# Antibody Fv design against a bacterial cold shock domain-containing protein

The target was a bacterial cold shock domain-containing protein, possibly a single domain of it: MARGTIKWFNGDKGYGFIQAENGGRDIFVHRTAVEGLGFNEVLREGELVEYTLRQTPKGPQAVDVERLQDQLL

The starting Fv, numbered sequentially along its heavy (H:) and light (L:) chains, with target residues left unprefixed: VH: EVQLVESGGGLVQPGGSLRLSCAASGFTFSDYTMHWVRQAPGKGLEWVASILVIFDITSYADSVKGRFTISADTSKNTAYLQMNSLRAEDTAVYYCARDQGSIDSRDEDLSGLDYWGQGTLVTVSS VL: DIQMTQSPSSLSASVGDRVTITCRASQSIGNNLAWYQQKPGKAPKLLIYSASSLQSGVPSRFSGSRSGTDFTLTISSLQPEDFATYYCQQENGFIPILTFGQGTKVEIK

Modelled complex:
């Protein structure tokens, strides 16, 4: 499990990147990897997330993404 | 066996439209990025557009942005290039190519376009 | 955008010659560079991927190397079937953007 913040997320295209807490390459996130993300919902810049890191030929990808504190506020 | 077959090329007038197809077989189409690359007569290779199929992530060269649309139909294992507002400088052989880096692979060092179609000629002329 | 500057644009060589072709990236691209061979009327063929890895079925006389943003394709002993045009190409990750060098035509002397 790793933590990071949303660097940007394009709601129309359904993907973005996470800036890892400990630095390194930006991590790709697709909306389908995000638990509890509604059809028209977006991840917000600066939002804290927890995720499982998966390495791919295209670079690091986040899977099983959990939004922290977003839905309770 | 991996195969890519382009079709849909032909002669078209400036301002016209044309749709190219790239029929794919022999691999899990949705896991790959597909590219369109063109080559004008006597010139070098020029990237046109790409689609990472499973996520529908598309990219375009500046020269075609707003005029061309890349898409894919996973039920037909086919990528498409819709070309609108065609210009003389769009005259080229258009290749489709597969990026060898499957999204499902754990290999981190797989760059390059390992399979190419035979190409289809598009001629834009008055 | 990343630009790839390939040199020379053409060269003449004899069978048995050592041939070197270079590509320079306008910024760091790590090892995300490939080399292709193209013969007239044919689609390009992948030779080298990830800067230095030899594609399956490609003769070992082909090799690739990197120094910073400078990349080199070497043919250690040119064969008759190697007279062709060669291209370098870089690619991006999840957002698929590609750039080709302008090509190098290798001709018989």
């Amino acid at each position: 499990m790793a933590r990071g913040t949303i660097k940007w997320f394009n709601g129309d295209k359904g993907y973005g990147f996470i800036q890892a807490e400990n630095g390194g390459r930006d991590i790709f996130v697709h909306r389908t990897a995000v638990e509890g993300l509604g059809f028209n919902e977006v991840l917000r810049e600066g939002e804290l997330v927890e995720y499982t890191l998966r390495q791919t030929p295209k670079g690091p990808q986040a899977v099983d993404v959990e939004r922290l504190q977003d839905q309770l506020l | 066996e991996v195969q890519l077959v382009e079709s849909g090329g032909g002669l078209v007038q400036p301002g016209g439209s044309l749709r190219l197809s790239c029929a794919a077989s022999g691999f899990t189409f949705s896991d790959y990025t597909m590219h369109w690359v063109r080559q004008a007569p006597g010139k070098g290779l020029e990237w046109v557009a790409s689609i990472l199929v499973i996520f529908d992530i598309t990219s375009y060269a500046d020269s075609v942005k707003g005029r061309f649309t890349i898409s894919a139909d996973t039920s037909k294992n086919t990528a498409y290039l819709q070309m609108n507002s065609l210009r003389a400088e769009d005259t080229a052989v258009y290749y489709c190519a597969r990026d060898q880096g499957s999204i499902d692979s754990r290999d981190e060092d797989l760059s390059g376009l390992d399979y190419w179609g035979q190409g289809t000629l598009v001629t834009v002329s008055s | 955008d990343i630009q790839m500057t390939q040199s020379p644009s053409s060269l003449s060589a004899s069978v048995g010659d050592r041939v070197t072709i270079t590509c320079r990236a306008s910024q760091s691209i790590g090892n995300n560079l490939a080399w292709y061979q193209q013969k007239p009327g044919k689609a390009p063929k992948l030779l080298i991927y990830s800067a230095s890895s030899l594609q399956s079925g490609v003769p070992s006389r082909f090799s690739g190397s990197r120094s910073g943003t400078d990349f080199t394709l070497t043919i250690s002993s040119l064969q008759p079937e190697d007279f062709a045009t060669y291209y370098c190409q870089q690619e991006n990750g999840f957002i698929p953007i590609l750039t080709f060098g302008q090509g190098t035509k290798v001709e018989i002397k």

Every structure and outcome here reflects a computer prediction of the interface, not a laboratory measurement.

## 1. H:Ile103→Tyr, H:Leu110→Glu

Together, H:Ile103→Tyr and H:Leu110→Glu made predicted binding much weaker. In CDR-H3, H:Ile103 had packed against Thr56 and Lys58 and formed a backbone hydrogen bond with Arg54, while H:Leu110 had rested on Pro57. The variant could not be placed reliably. A charge beside the nonpolar proline ring may have been costly, but so may the bulkier tyrosine.

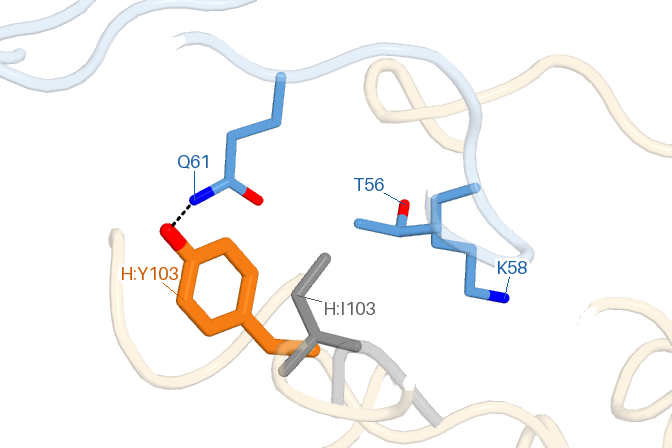
H:Ile103→Tyr, with the old side chain gray, the new one orange, and the target's Thr56, Lys58 and Gln61 blue. These views use one predicted model apiece and draw its polar contacts as dashes; the description keeps to bonds found in a majority of the models.

## 2. L:Phe94→Ile

As a result of L:Phe94→Ile, much predicted affinity was lost. This CDR-L3 ring had lain against Phe28, Thr56, Lys58, Gly59 and Gln61. No trustworthy complex emerged with isoleucine, suggesting that a branched hydrophobic group could not replace the broad aromatic face.

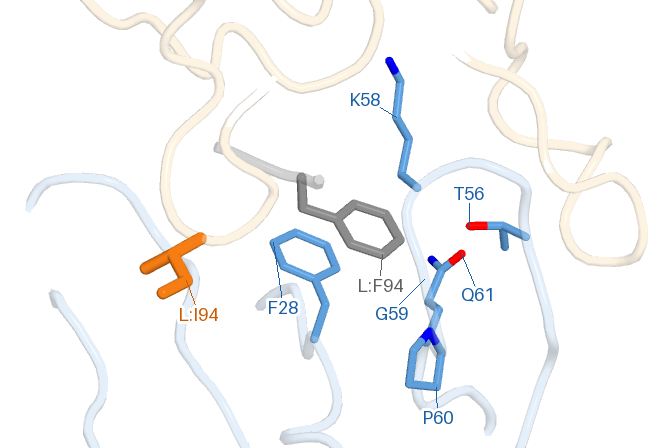
L:Phe94→Ile, overlaid on the earlier pose near Phe28, Lys58 and Gln61.

## 3. H:Phe55→Ala, H:Gly101→Leu

In silico, affinity with H:Phe55→Ala and H:Gly101→Leu declined relative to the starting design. H:Phe55 in CDR-H2 had packed against Phe28 and His30, whereas H:Gly101 had only grazed Pro57 and Lys58. The new arrangement was uncertain. Either lost aromatic packing or crowding by leucine could have been responsible.

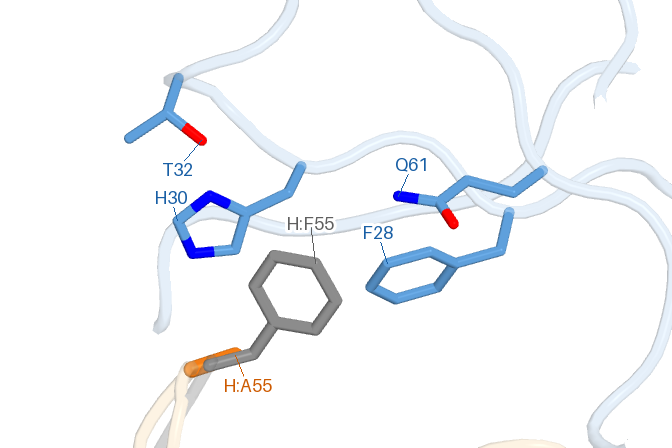
H:Phe55→Ala, overlaid on the earlier pose near Phe28 and His30.

## 4. L:Gly30→Asp

All told, the L:Gly30→Asp variant was predicted to bind more strongly, and it became the best design so far. Neither residue at this CDR-L1 position kept contact with the target. Elsewhere, H:Asp109 gained a backbone-to-backbone hydrogen bond with Thr56, so the benefit was presumably indirect.

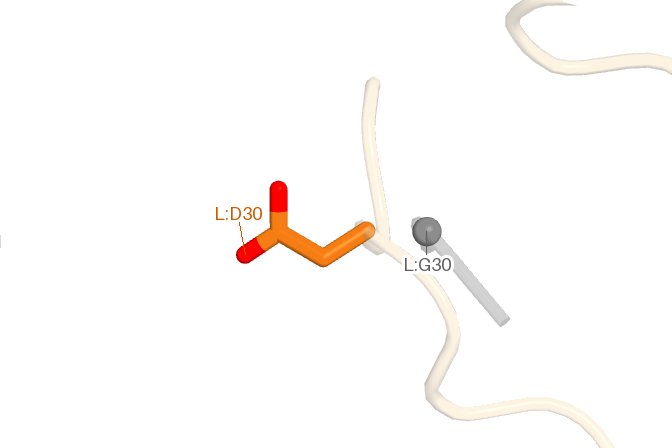
L:Gly30→Asp, with no target residue near enough to show.

## 5. H:Ile57→Leu, H:Ile103→Thr, L:Ile95→Arg

The combination of H:Ile57→Leu, H:Ile103→Thr and L:Ile95→Arg badly hurt modelled binding. H:Ile57 had leaned on Tyr15 and Phe28, H:Ile103 on Lys58, and L:Ile95 on Trp8, Tyr15 and Phe17. The variant had no dependable binding mode. Arginine may have suited the aromatic patch poorly, although all three isoleucines were lost at once.

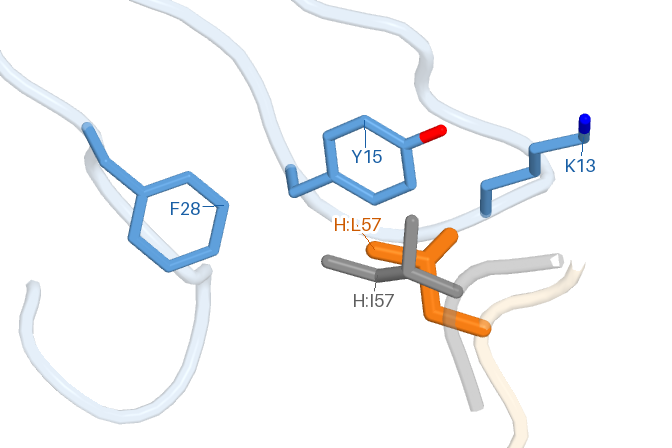
H:Ile57→Leu, overlaid on the earlier pose near Lys13, Tyr15 and Phe28.

## 6. H:Leu52→Ile, H:Phe55→Tyr

H:Leu52→Ile with H:Phe55→Tyr made computed binding much weaker than in the best design so far. H:Leu52 had made no lasting target contact, and H:Phe55 had sat against Phe28 and His30. Both CDR-H2 mutations were conservative, yet no reliable pose resulted. The old contacts did not explain so large a drop.

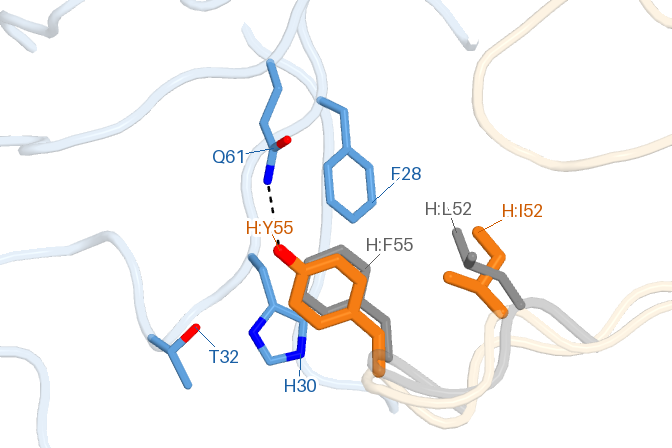
H:Phe55→Tyr and H:Leu52→Ile, shown with Phe28, His30 and Gln61.

## 7. H:Thr33→Tyr, H:Ser102→Leu, H:Asp109→Arg

With H:Thr33→Tyr, H:Ser102→Leu and H:Asp109→Arg, a great deal of predicted affinity was lost. H:Asp109 had formed a salt bridge with Arg25 and backbone hydrogen bonds with Thr56 and Pro57. H:Thr33 had merely brushed Lys58, as H:Ser102 had Pro57. The variant's placement was unresolved, perhaps because arginine repelled Arg25 or the larger side chains crowded the target's loop.

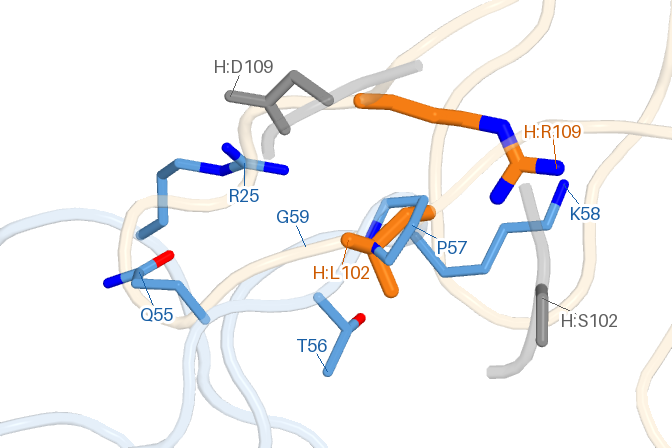
H:Asp109→Arg and H:Ser102→Leu, overlaid on the earlier pose near Arg25, Thr56 and Pro57.

## 8. L:Phe94→Gly

In silico, the L:Phe94→Gly variant's affinity fell far below that of the best design so far. Glycine removed the ring spanning Phe28, Gln61 and the loop around Lys58, and no credible complex remained. Alongside the isoleucine result, this pointed to a need for a large, flat side chain.

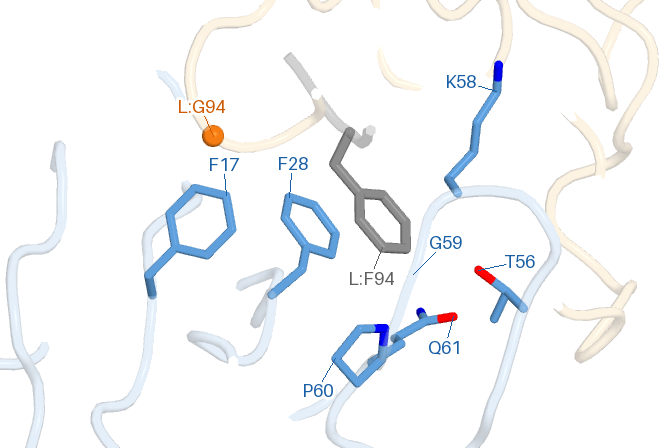
L:Phe94→Gly, overlaid on the earlier pose near Phe17, Phe28, Lys58 and Gln61.

## 9. H:Ile103→Leu, H:Arg106→Asp

Overall, the variant with H:Ile103→Leu and H:Arg106→Asp was predicted to bind far more strongly, and both mutations were carried forward with L:Asp30. Leucine preserved the packing against Lys58 and the backbone hydrogen bond to Arg54. Position H:106 only skimmed Gln55 before and after, while H:Asp104 lost its salt bridge and backbone hydrogen bond to Arg54.

These contacts did not account for the gain. A more negative CDR-H3 may have suited a target segment bearing Arg54 and Lys58, or leucine may have fitted better, but neither mutation was tried alone.

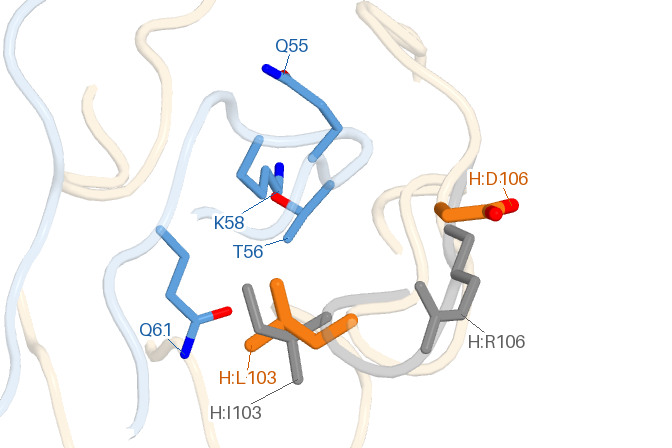
H:Ile103→Leu and H:Arg106→Asp, shown with Gln55, Thr56 and Lys58.

## 10. H:Phe55→Glu, H:Asp104→Gln

The pairing of H:Phe55→Glu and H:Asp104→Gln severely hurt predicted binding. H:Phe55 had covered Phe28 and His30, while H:Asp104 by then had only marginal contact with Arg54. New contacts could not be assigned with confidence. Putting a carboxylate against those rings seemed the likelier cause.

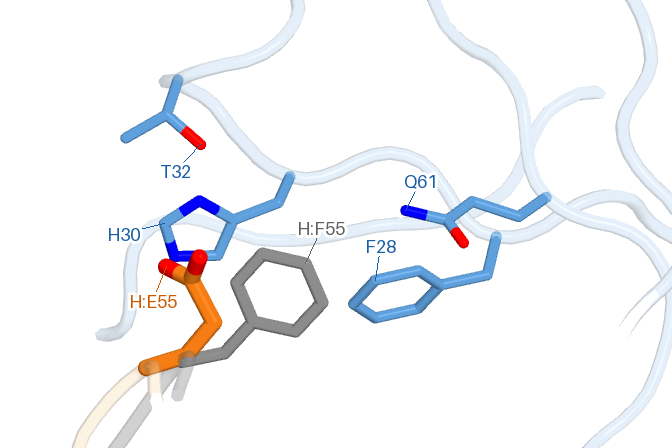
H:Phe55→Glu, overlaid on the earlier pose near Phe28 and His30.

## 11. H:Phe55→Trp, H:Ile57→Tyr, H:Asp104→His

H:Phe55→Trp, H:Ile57→Tyr and H:Asp104→His made expected binding much weaker. The two CDR-H2 residues had shared Phe28, with H:Phe55 also reaching His30 and H:Ile57 reaching Tyr15. H:Asp104 had hardly met Arg54. Enlarging both packing residues may have overfilled the space, although the variant's structure was too uncertain to tell.

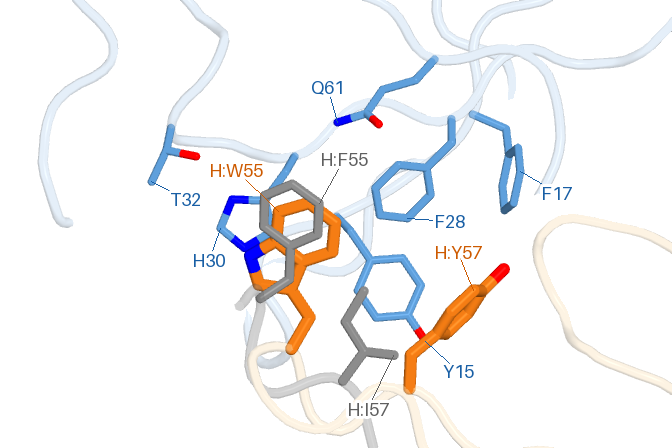
H:Phe55→Trp and H:Ile57→Tyr, shown with Tyr15, Phe28 and His30.

## 12. H:Leu52→Ile, H:Phe55→Tyr, H:Leu113→Ile

As a result of H:Leu52→Ile, H:Phe55→Tyr and H:Leu113→Ile, predicted affinity was gained, and all three were kept. H:Tyr55 retained the packing against Phe28 and His30 and added a hydrogen bond to Gln61, plausibly through its hydroxyl. Positions H:52 and H:113 had no persistent target contact before or after. H:Asp104 regained its backbone hydrogen bond to Arg54, L:Phe94 traded Thr56 for Phe17, and L:Ile95 traded Trp8 for Phe28.

The same CDR-H2 pair had fared very poorly in variant 6. Its effect therefore appeared to depend on H:Ile113, on the mutations kept from variant 9, or on both.

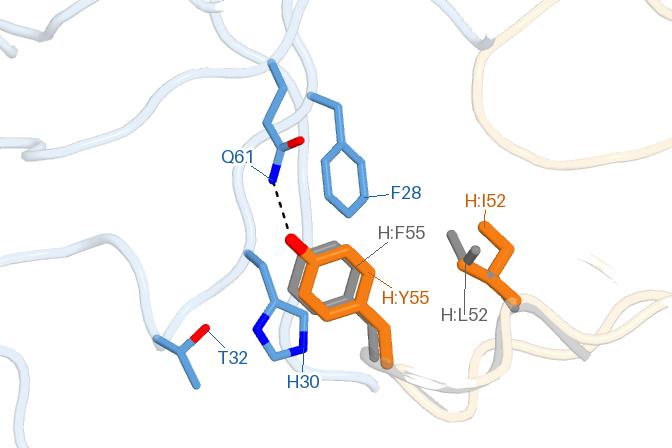
H:Phe55→Tyr and H:Leu52→Ile, shown with Phe28, His30, Thr32 and Gln61.

## 13. H:Gly101→His, H:Ser102→Ile, H:Glu108→Arg

In silico, affinity with H:Gly101→His, H:Ser102→Ile and H:Glu108→Arg declined steeply relative to the best design so far. The small H:Gly101 and H:Ser102 had lightly touched Pro57, and H:Glu108 had packed against Gln55. No convincing pose was found. Added bulk, or a positive charge near this basic segment, may have disturbed the fit of CDR-H3.

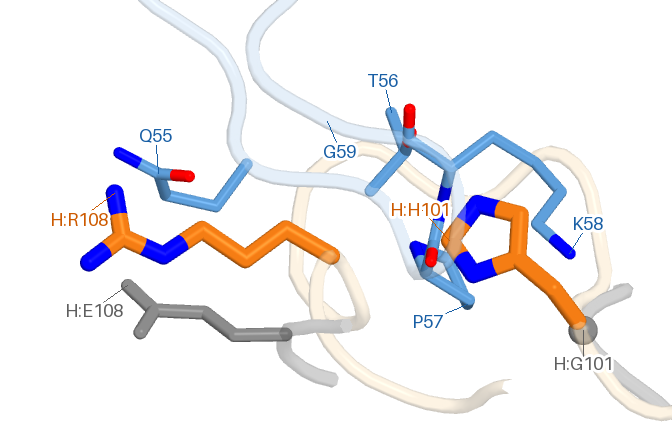
H:Glu108→Arg and H:Gly101→His, overlaid on the earlier pose near Gln55, Pro57 and Lys58.

## 14. H:Gly101→Asn, H:Leu103→Arg, H:Asp109→Asn

All told, the variant with H:Gly101→Asn, H:Leu103→Arg and H:Asp109→Asn was modelled as binding far more weakly. H:Gly101 had bordered Pro57 and Lys58, H:Leu103 had lain along Lys58, and H:Asp109 had paired with Arg25. The new geometry was unreliable. Adding a positive charge and removing a negative one probably suited these basic partners poorly, though replacing the glycine could also have mattered.

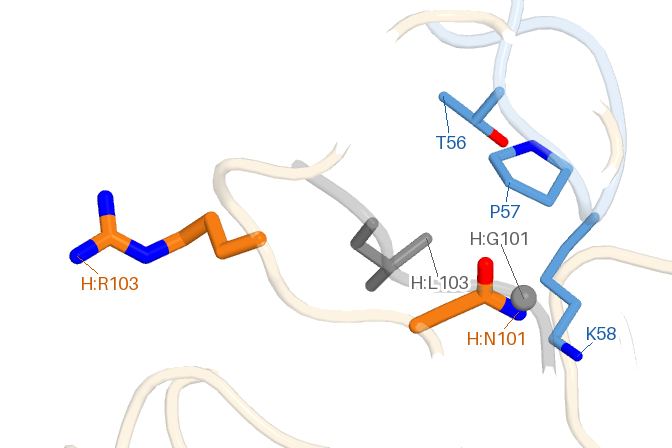
H:Leu103→Arg and H:Gly101→Asn, shown with Thr56, Pro57 and Lys58.

## 15. L:Ser53→Lys, L:Asn92→Arg

The combination of L:Ser53→Lys and L:Asn92→Arg was roughly neutral for predicted binding and was not kept. Neither position, in CDR-L2 and CDR-L3 respectively, engaged the target steadily before or after. H:Asp109 lost its salt bridge to Arg25, and both it and H:Leu110 lost backbone hydrogen bonds to Pro57, suggesting that these links were dispensable.

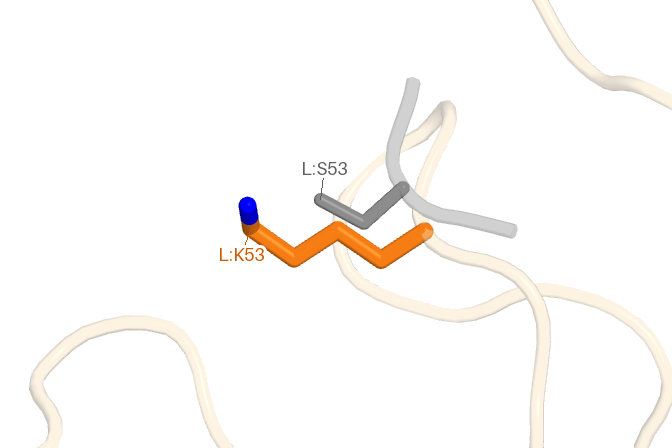
L:Ser53→Lys, with no target residue near enough to show.

## 16. L:Ser53→Lys, L:Glu91→Asp

L:Ser53→Lys with L:Glu91→Asp left computed binding about the same, so the best design so far stood. L:Glu91 had formed a salt bridge with Lys58 that aspartate lacked, probably because it was too short. L:Lys53 again found no stable partner, and the same heavy-chain links to Arg25 and Pro57 disappeared. The contacts did not reveal why these losses cost so little.

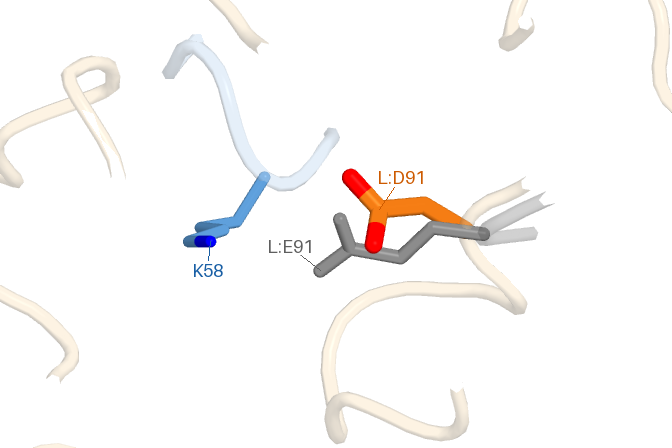
L:Glu91→Asp, shown with Lys58.

## Final design and what the predictions favored

The best design overall was variant 12: VH: EVQLVESGGGLVQPGGSLRLSCAASGFTFSDYTMHWVRQAPGKGLEWVASIIVIYDITSYADSVKGRFTISADTSKNTAYLQMNSLRAEDTAVYYCARDQGSLDSDDEDLSGIDYWGQGTLVTVSS VL: DIQMTQSPSSLSASVGDRVTITCRASQSIDNNLAWYQQKPGKAPKLLIYSASSLQSGVPSRFSGSRSGTDFTLTISSLQPEDFATYYCQQENGFIPILTFGQGTKVEIK

It carried L:Gly30→Asp, H:Leu52→Ile, H:Phe55→Tyr, H:Ile103→Leu, H:Arg106→Asp and H:Leu113→Ile. Its interface was modelled with confidence, and its predicted binding was far better than that of the starting design.

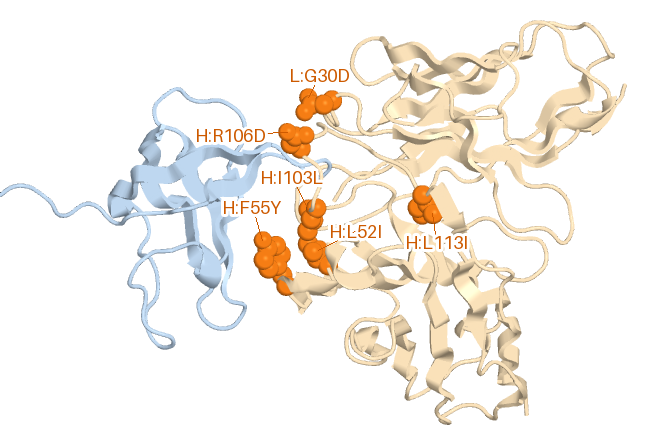
The final complex, with the target pale blue, the binder pale orange, and side chains that differ from the start as orange spheres.

The predictions favored hydrophobic cover for the target's aromatic surface of Tyr15, Phe17, Phe28 and His30. The clearest preference was for the ring of L:Phe94, where both single replacements were very damaging. That surface was also met by phenylalanine or, in a suitable background, tyrosine at H:55, and by isoleucines at H:57 and L:95.

Along Arg54 to Lys58, the predictions favored an acidic CDR-H3 with aliphatic side chains at H:103 and H:110, small residues at H:101 and H:102, and backbone hydrogen bonds to the target, although this evidence came from combined mutations. H:Asp99 paired with Lys58 but was never varied, while the salt bridges from L:Glu91 and H:Asp109 appeared expendable.

The changes to avoid, by these predictions, were removing the ring at L:94 or H:55, putting charges at packing positions, enlarging H:55 and H:57 together, and combining added bulk with positive charge in CDR-H3.